# Side-chain swaps in a minibinder against truncated hemoglobin GlbO

The binder covers a mostly helical surface of the group 2 truncated hemoglobin GlbO, where aromatic and aliphatic side chains lie alongside polar residues and several loops. Every structure and outcome described here is computed rather than measured, so any statement about binding is a prediction.

Target sequence: MPKSFYDAVGGAKTFDAIVSRFYAQVAEDEVLRRVYPEDDLAGAEERLRMFLEQYWGGPRTYSEQRGHPRLRMRHAPFRISLIERDAWLRCMHTAVASIDSETLDDEHRRELLDYLEMAAHSLVNSPF

Starting binder: LEEAERRLARLKERRRKIFLQLGFGIEPPDADPNITFYELSDELKETERQIREVEAFIRRARQ

The predicted pose of the binder on its target:
Amino acid sequence: MPKSFYDAVGGAKTFDAIVSRFYAQVAEDEVLRRVYPEDDLAGAEERLRMFLEQYWGGPRTYSEQRGHPRLRMRHAPFRISLIERDAWLRCMHTAVASIDSETLDDEHRRELLDYLEMAAHSLVNSPF
Amino acid sequence: LEEAERRLARLKERRRKIFLQLGFGIEPPDADPNITFYELSDELKETERQIREVEAFIRRARQ
Repeated sequence: MPKSFYDAVGGAKTFDAIVSRFYAQVAEDEVLRRVYPEDDLAGAEERLRMFLEQYWGGPRTYSEQRGHPRLRMRHAPFRISLIERDAWLRCMHTAVASIDSETLDDEHRRELLDYLEMAAHSLVNSPF
Repeated sequence: LEEAERRLARLKERRRKIFLQLGFGIEPPDADPNITFYELSDELKETERQIREVEAFIRRARQ
């Protein structure tokens, strides 16, 4: 059976570490903490973990059995500026960098970071 | 060529909205309340695929 990216980099343990470390930084980042309601960081963490695991080939263990997780964050108007994009990337780069190279080798690390950078840049709605 | 560029813009806006929800947990004002989390995730992958196809077409047409 061919390995998914998810399995090749350590599966749930790795994605759990990345996401938990990302949100630990969000809680201390003046820019990003204001994006999230104070009472929904744990929910945001769970939803981001599910997204990243699924995107990279992990199982769909939650919604097939338990129903749709609710999105809780409603921030009008709500376009992300370059400031929030850069803070998101900074926190994500730090989280991904914290995974040792035996777990996340250079090739997979680069592929993951390349996607996250592209996705964060897509959040800015200005072609200007 | 103009049609492809308009489609690319629509696809990029769709990608932005989906990733805003999945990556930040922010629901835009025009979000469809009936779309499930996994439907959004599947739509993101398909949107990204279509963007790559349209970008490749535009690059070839501009040569």

The 63-residue binder meets this surface with two helices and the loop between them. Helix 1 lies against target F51, W88 and L123, while helix 2 runs past target Q54, Y55 and R60. Each step makes two swaps in the incumbent, the best design up to that point, and is compared with it. Swaps carry forward only when the incumbent is replaced. Residues belong to the binder unless marked as the target's.

Step 1. F19L shortens a helix 1 side chain that touches target F51, W88, A119 and L123, and Y38S removes a helix 2 ring lying against target Q54, R60 and S63. The design ranks about level with the start, which remains the incumbent. L19 keeps its neighbors except target W88, and S38 hydrogen-bonds to target R60. Neither ring appears essential, although opposing effects could cancel.

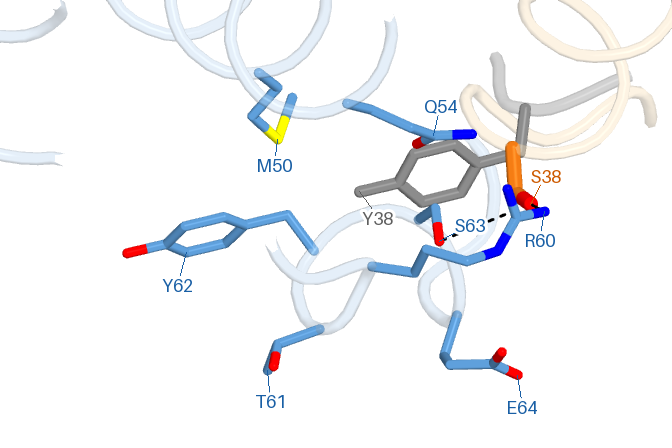
Y38S beside target Q54, R60 and S63, with the old side chain in gray, the new one in orange and target residues in blue. Only one of the repeated predictions is pictured each time, with dashes for its possible hydrogen bonds; the description keeps to bonds found in a majority of the models.

Step 2. I26L alters a loop residue resting on target F78, while L44S replaces a helix 2 leucine that meets target F51. This pair ranks worse. The binder cannot be placed reliably, so there are no new contacts to interpret. Losing a nonpolar partner for target F51 is one plausible cost, and the changed branching at position 26 is another.

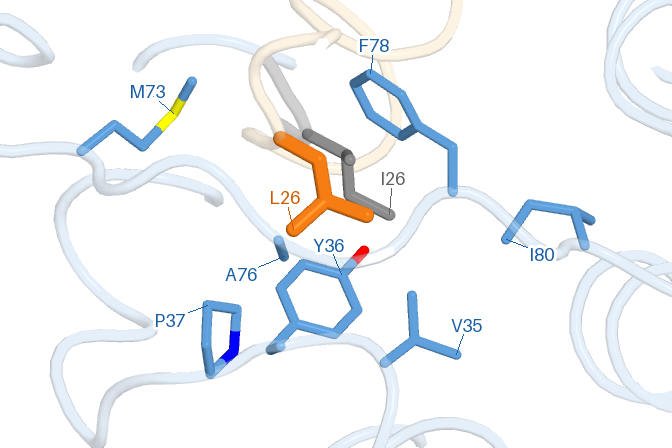
I26L near target V35, F78 and I80.

Step 3. Y38S again removes the ring beside target Q54, R60 and S63, now with S41V, which replaces a helix 2 serine hydrogen-bonded to target Q54. The result ranks better and becomes the incumbent. S38 now bonds to target Q54 through both backbone and side chain, and V41 sits against target Q54 and Y55. The pair seems to add nonpolar contact while keeping the glutamine's polar group satisfied. Step 1 hints that valine makes the difference, but S41V is not tested alone.

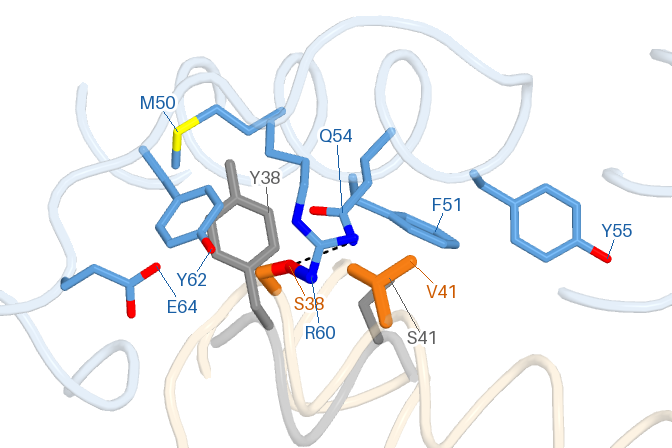
Y38S and S41V with target F51, Q54, Y55 and R60.

Step 4. E27Q neutralizes a loop residue touching target M73, and F37D puts an acid in place of a helix 2 ring that contacts target R47, M50 and F51. The variant ranks worse than the incumbent. The binder moves, leaving Q27 with only a glancing contact to target R47, and D37 with similarly faint ones to target R47 and Y62. Aspartate is probably a poor cover for the nonpolar methionine and phenylalanine.

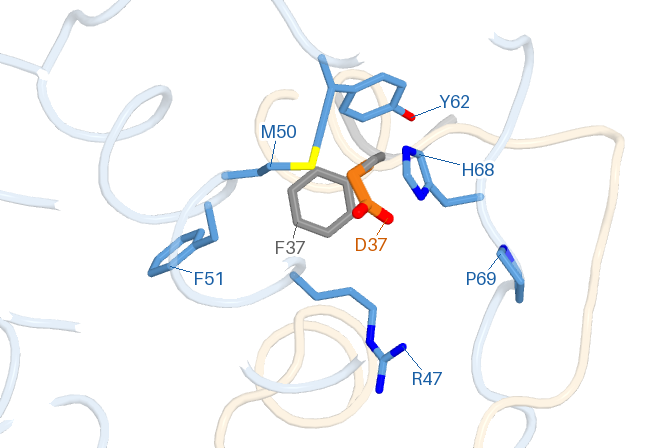
F37D near target R47, M50, F51 and Y62.

Step 5. E27K reverses the charge next to target M73. E48L replaces a helix 2 glutamate that lies against target Y55 and Y115 and hydrogen-bonds to both. Together they rank worse. K27 keeps target M73 and adds backbone hydrogen bonds with target R74 and H75, whereas L48 makes only nonpolar contact, with target Y55 and M118. The lost bonds to the tyrosines may outweigh the gains in the loop.

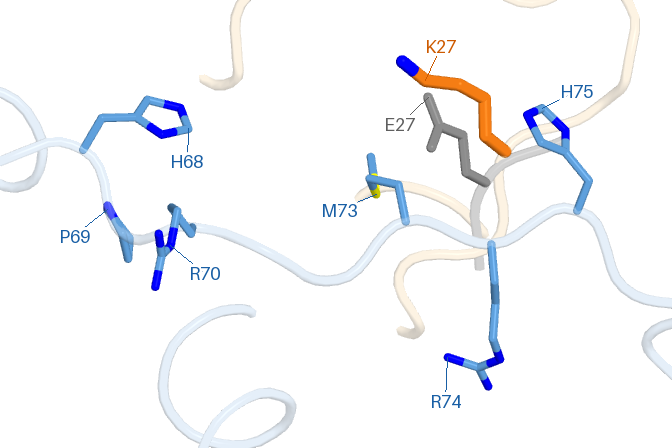
E27K beside target M73, R74 and H75.

Step 6. Both swaps fall in helix 1: R16L, at an arginine touching target S122 and L123, and F24D, at a ring set among target V35, Y36, F78 and L123. The design ranks worse. L16 retains target L123, but D24 only brushes target R47, R74 and H75, and F19 parts from target F51 and L123. The cost of burying a charge likely keeps aspartate out of the hydrophobic site.

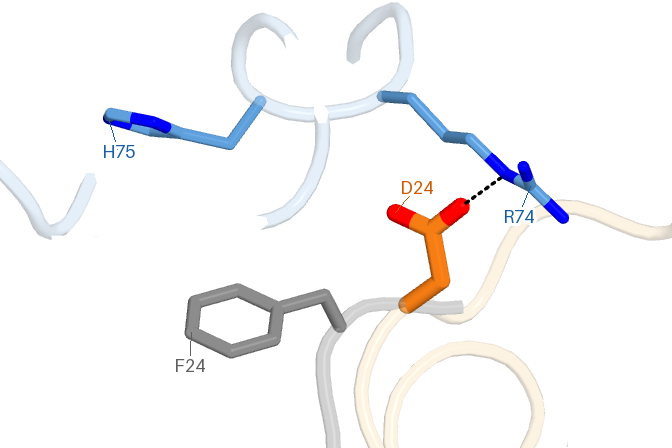
F24D with target R74 and H75, the old binder superimposed on the new pose.

Step 7. G25M adds a side chain to a loop glycine that grazes target R47, P69 and R70. K45L replaces a helix 2 lysine that lies along target Y55 and bonds to its backbone. A worse ranking follows. The binder settles differently, with M25 reaching target W88 and L123, F24 no longer resting on target V35 and Y36, and L45 touching target Y55 without the bond. Methionine may compete with F24 for space, and the missing bond may add to the cost.

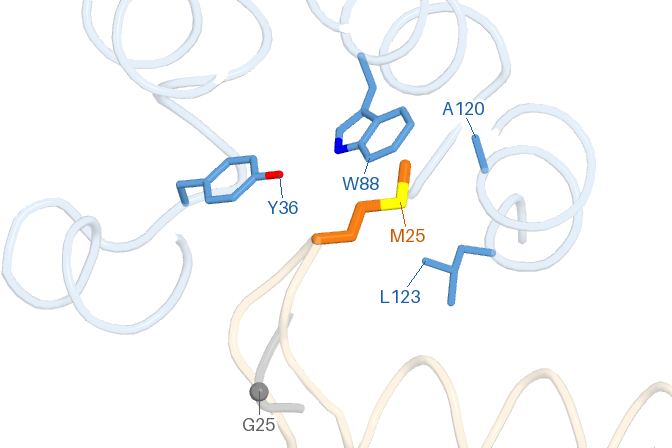
G25M among target Y36, W88 and L123, with the old binder overlaid on the new pose.

Step 8. E27W enlarges the loop residue at target M73, and S38T adds a methyl group to the serine bonded to target Q54. The ranking is essentially unchanged, and the incumbent stays. W27 lies against target G67 and H68, while T38 keeps a hydrogen bond to target Q54 and touches target S63. Threonine's hydroxyl apparently serves much as serine's does.

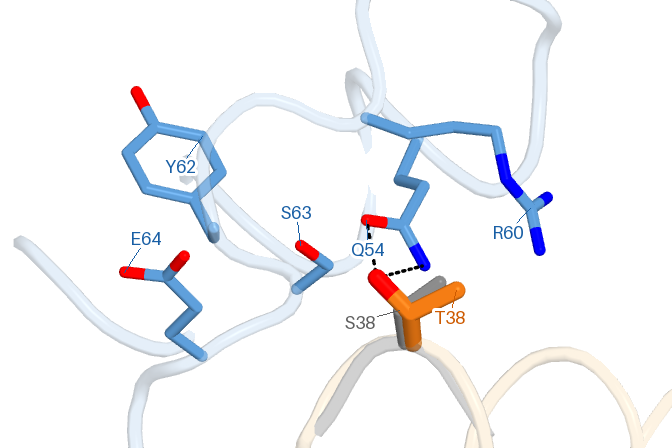
S38T beside target Q54, R60 and S63.

Step 9. In helix 1, L20E charges a position that contacts target F78 and L123, and F24Y adds a hydroxyl to the ring among target V35, Y36, F78 and L123. This design ranks far worse. In an altered pose, E20 hardly reaches target L123 and N125. Y24 keeps the old neighbors, adds target I80 and W88, and bonds through its backbone to target Y23 and Y36. The lost leucine contact or the cost of burying a hydroxyl could each outweigh those additions.

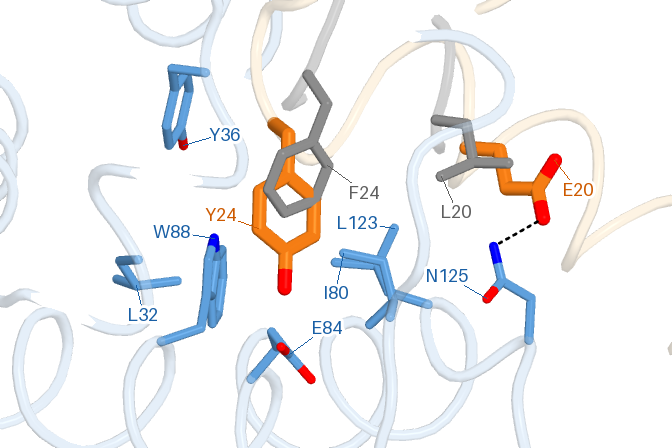
F24Y and L20E with target Y36, I80, W88, L123 and N125.

Step 10. A31Y places a ring at a loop position with no lasting hold on the target, and E48A trims the glutamate bonded to target Y55 and Y115. Against the incumbent, the pair ranks far worse. Y31 merely skims target R70, A48 is out of regular contact, and the binder is displaced, with F24 leaving target V35 and F78. As in step 5, losing the glutamate's hydrogen bonds is a likely cause, though neither step isolates it.

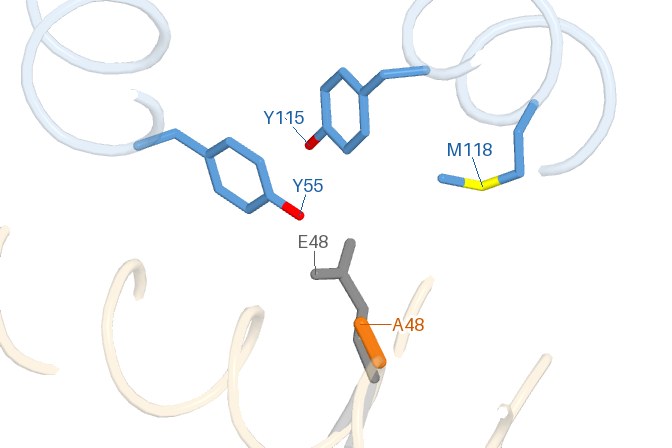
E48A near target Y55, Y115 and M118.

Step 11. G23L gives a side chain to a glycine near the end of helix 1 that only grazes target Y23 and Y36. E27Y replaces the loop glutamate at target M73. The design ranks far better, and both swaps join S38 and V41 in the new incumbent. L23 fits against target F51, W88 and L123, while Y27 stays on target M73. Nearby, F24 gains target L32 and the L22 backbone bonds to target R47. Leucine probably fills hydrophobic space that glycine leaves open and may steady the helix, although tyrosine could contribute too.

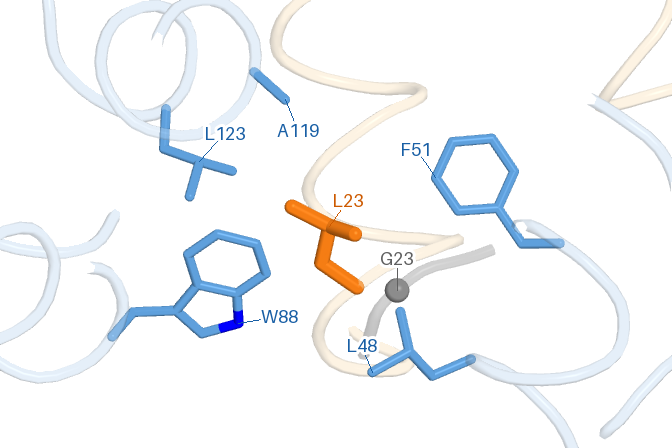
G23L among target F51, W88 and L123.

Step 12. L23S replaces the leucine against target F51, W88 and L123, and F24Q replaces the ring now surrounded by target L32, V35, Y36, I80, W88 and L123. The result ranks far worse. The binder repositions, S23 scarcely meets target Y23 and R47, and Q24 holds only target Y36, to which it hydrogen-bonds. That bond seems a poor exchange for so much buried nonpolar surface.

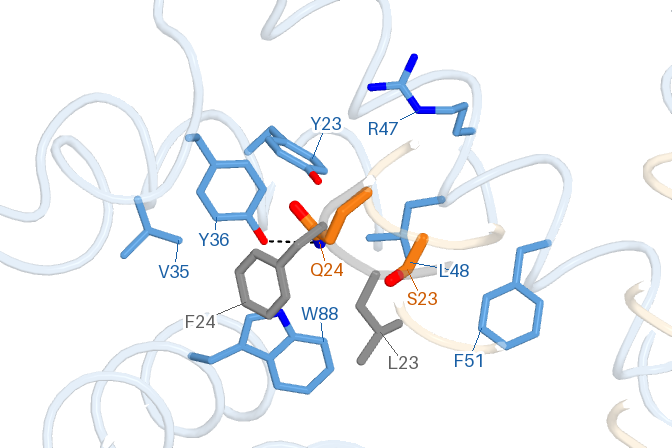
F24Q and L23S with target V35, Y36, F51 and W88.

Step 13. R15F and R16I make adjacent helix 1 positions hydrophobic. R15 touches target M118 and S122, while R16 touches target S122 and L123 and bonds to the backbone of target F78. The variant ranks far worse. F15 meets target A119 and S122, I16 meets target S122 and S126, and in the changed pose F19 loses target Y115, M118 and S122. The arginines may help position the helix, partly through a hydrogen bond that isoleucine's side chain cannot make.

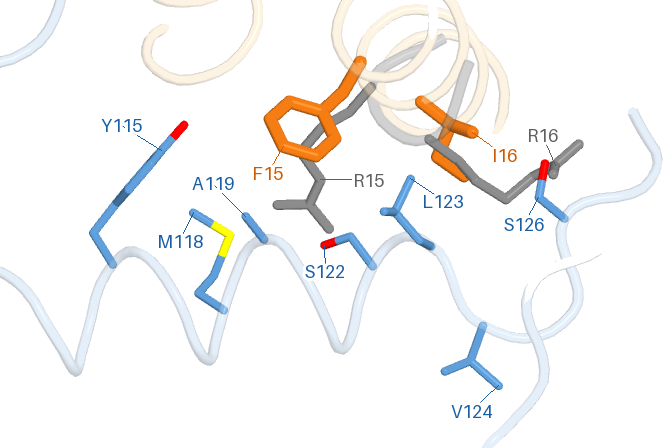
R16I and R15F beside target M118, A119, S122 and L123.

Step 14. P29E changes a loop proline with no regular target partner, and S38D changes the serine bonded to target Q54. The design ranks about the same, so neither swap is kept. E29 remains unengaged, while D38 hydrogen-bonds to target Q54 and touches target R60. Although V41 loses target F51 and Y55, position 38 appears to accept another small polar partner for the glutamine.

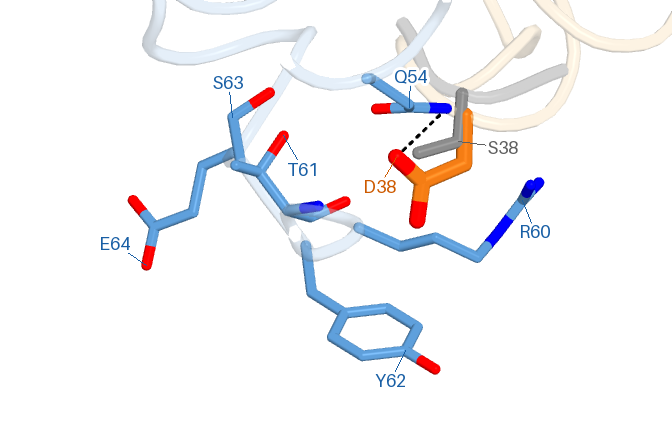
S38D near target Q54 and R60.

Step 15. P33R replaces a loop proline in faint contact with target H68 and R70. K45E reverses the charge of the lysine bonded to the backbone of target Y55. This combination ranks far worse. R33 just skirts target R66 and R70, and E45 still lies along target Y55 but without the bond. Glutamate cannot donate a hydrogen bond to a backbone carbonyl, and removing proline may loosen the loop, but the modest contact changes do not fully explain so large a drop.

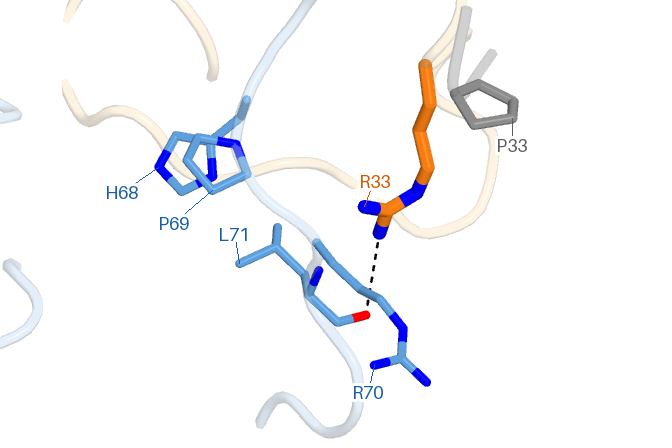
P33R beside target H68, P69 and R70.

Step 16. G25W puts a bulky ring on the loop glycine that brushes target R47, and E48W puts another in place of the glutamate bonded to target Y55 and Y115. The design ranks far worse. Its placement is too uncertain to assign contacts. Crowding in the loop and loss of the carboxylate are both plausible causes, in line with steps 5, 7 and 10.

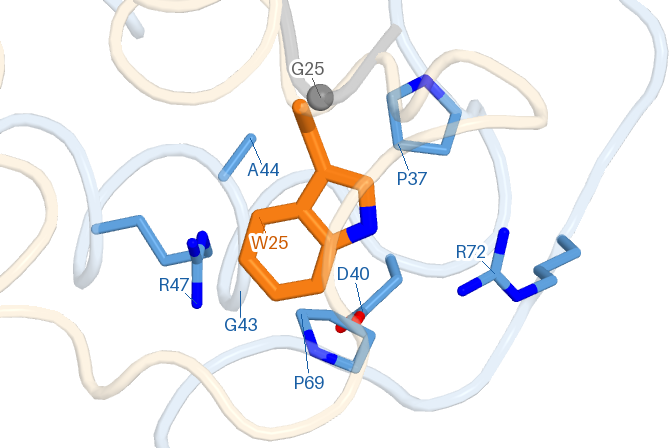
G25W near target P37, R47 and P69.

Step 17. In helix 2, D42G removes an aspartate that forms a salt bridge with target R60, and L44A shortens a leucine touching target F51 and Y55. The pair ranks worse. Neither new residue engages the target consistently, and K45 loses its bond to the backbone of target Y55. The missing charge pair, the reduced nonpolar contact and glycine's low helix propensity may all play a part.

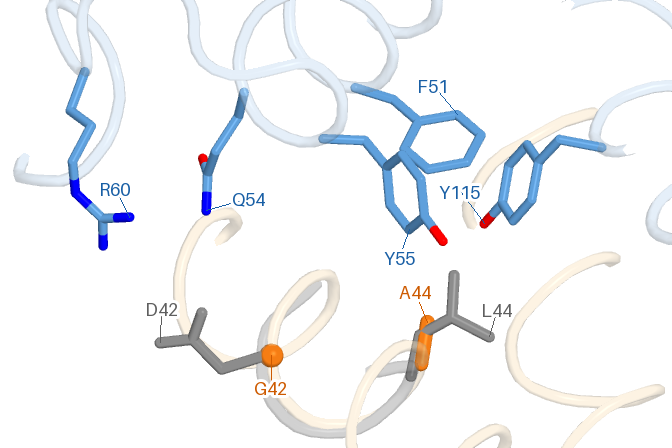
L44A and D42G with target F51, Y55 and R60.

Step 18. F19L shortens the ring that now spans target Y115, M118, A119, S122 and L123, and P29E again replaces the unengaged loop proline. The variant ranks roughly even with the incumbent, which is retained. L19 touches only target A119, E29 grazes target M73, and D42 gains a hydrogen bond to target Q54. Together with step 1, this suggests that position 19 depends less on its ring than its broad contacts imply.

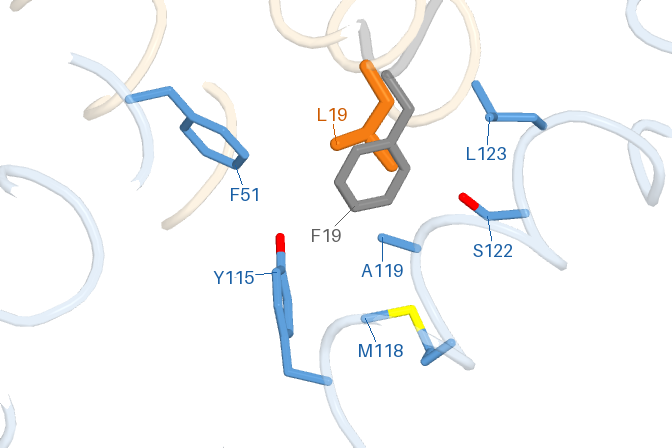
F19L among target Y115, M118, A119, S122 and L123.

The best design overall comes from step 11. It carries G23L, E27Y, Y38S and S41V, ranks far better than the start, and has a confidently predicted interface.

Final binder: LEEAERRLARLKERRRKIFLQLLFGIYPPDADPNITFSELVDELKETERQIREVEAFIRRARQ

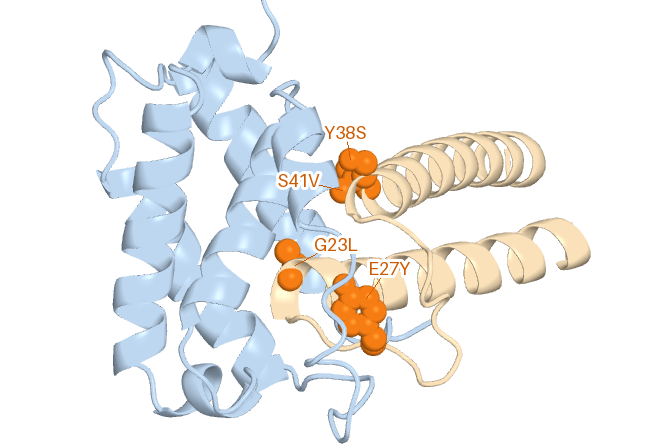
The whole final complex, with the target in pale blue, the binder in pale orange and side chains that differ from the start as orange spheres.

Against this target, the predictions favor a hydrophobic cluster at the end of helix 1. L23 and F24 share target W88 and L123, and L20 covers target F78 and I80. Arginines are favored at positions 15 and 16 beside this cluster, while position 19 accepts phenylalanine or leucine. In the loop, the preferred design keeps G25, I26 and P33, with Y27 against target M73.

Along helix 2, the predictions favor nonpolar F37, V41 and L44 around target F51, together with specific polar partners: E48 for target Y55 and Y115, K45 for the backbone of target Y55, and D42 for target R60. At position 38, serine, threonine and aspartate all serve as small hydrogen-bonding partners for target Q54.

Because the swaps come in pairs, these preferences for single positions remain inferences. The predictions disfavor polar or charged replacements at positions 20, 23, 24 and 37, small side chains at 44, bulk at 25, hydrophobic replacement of the arginine pair, and swaps that give up the hydrogen bonds of K45 or E48, even when new contacts appear elsewhere.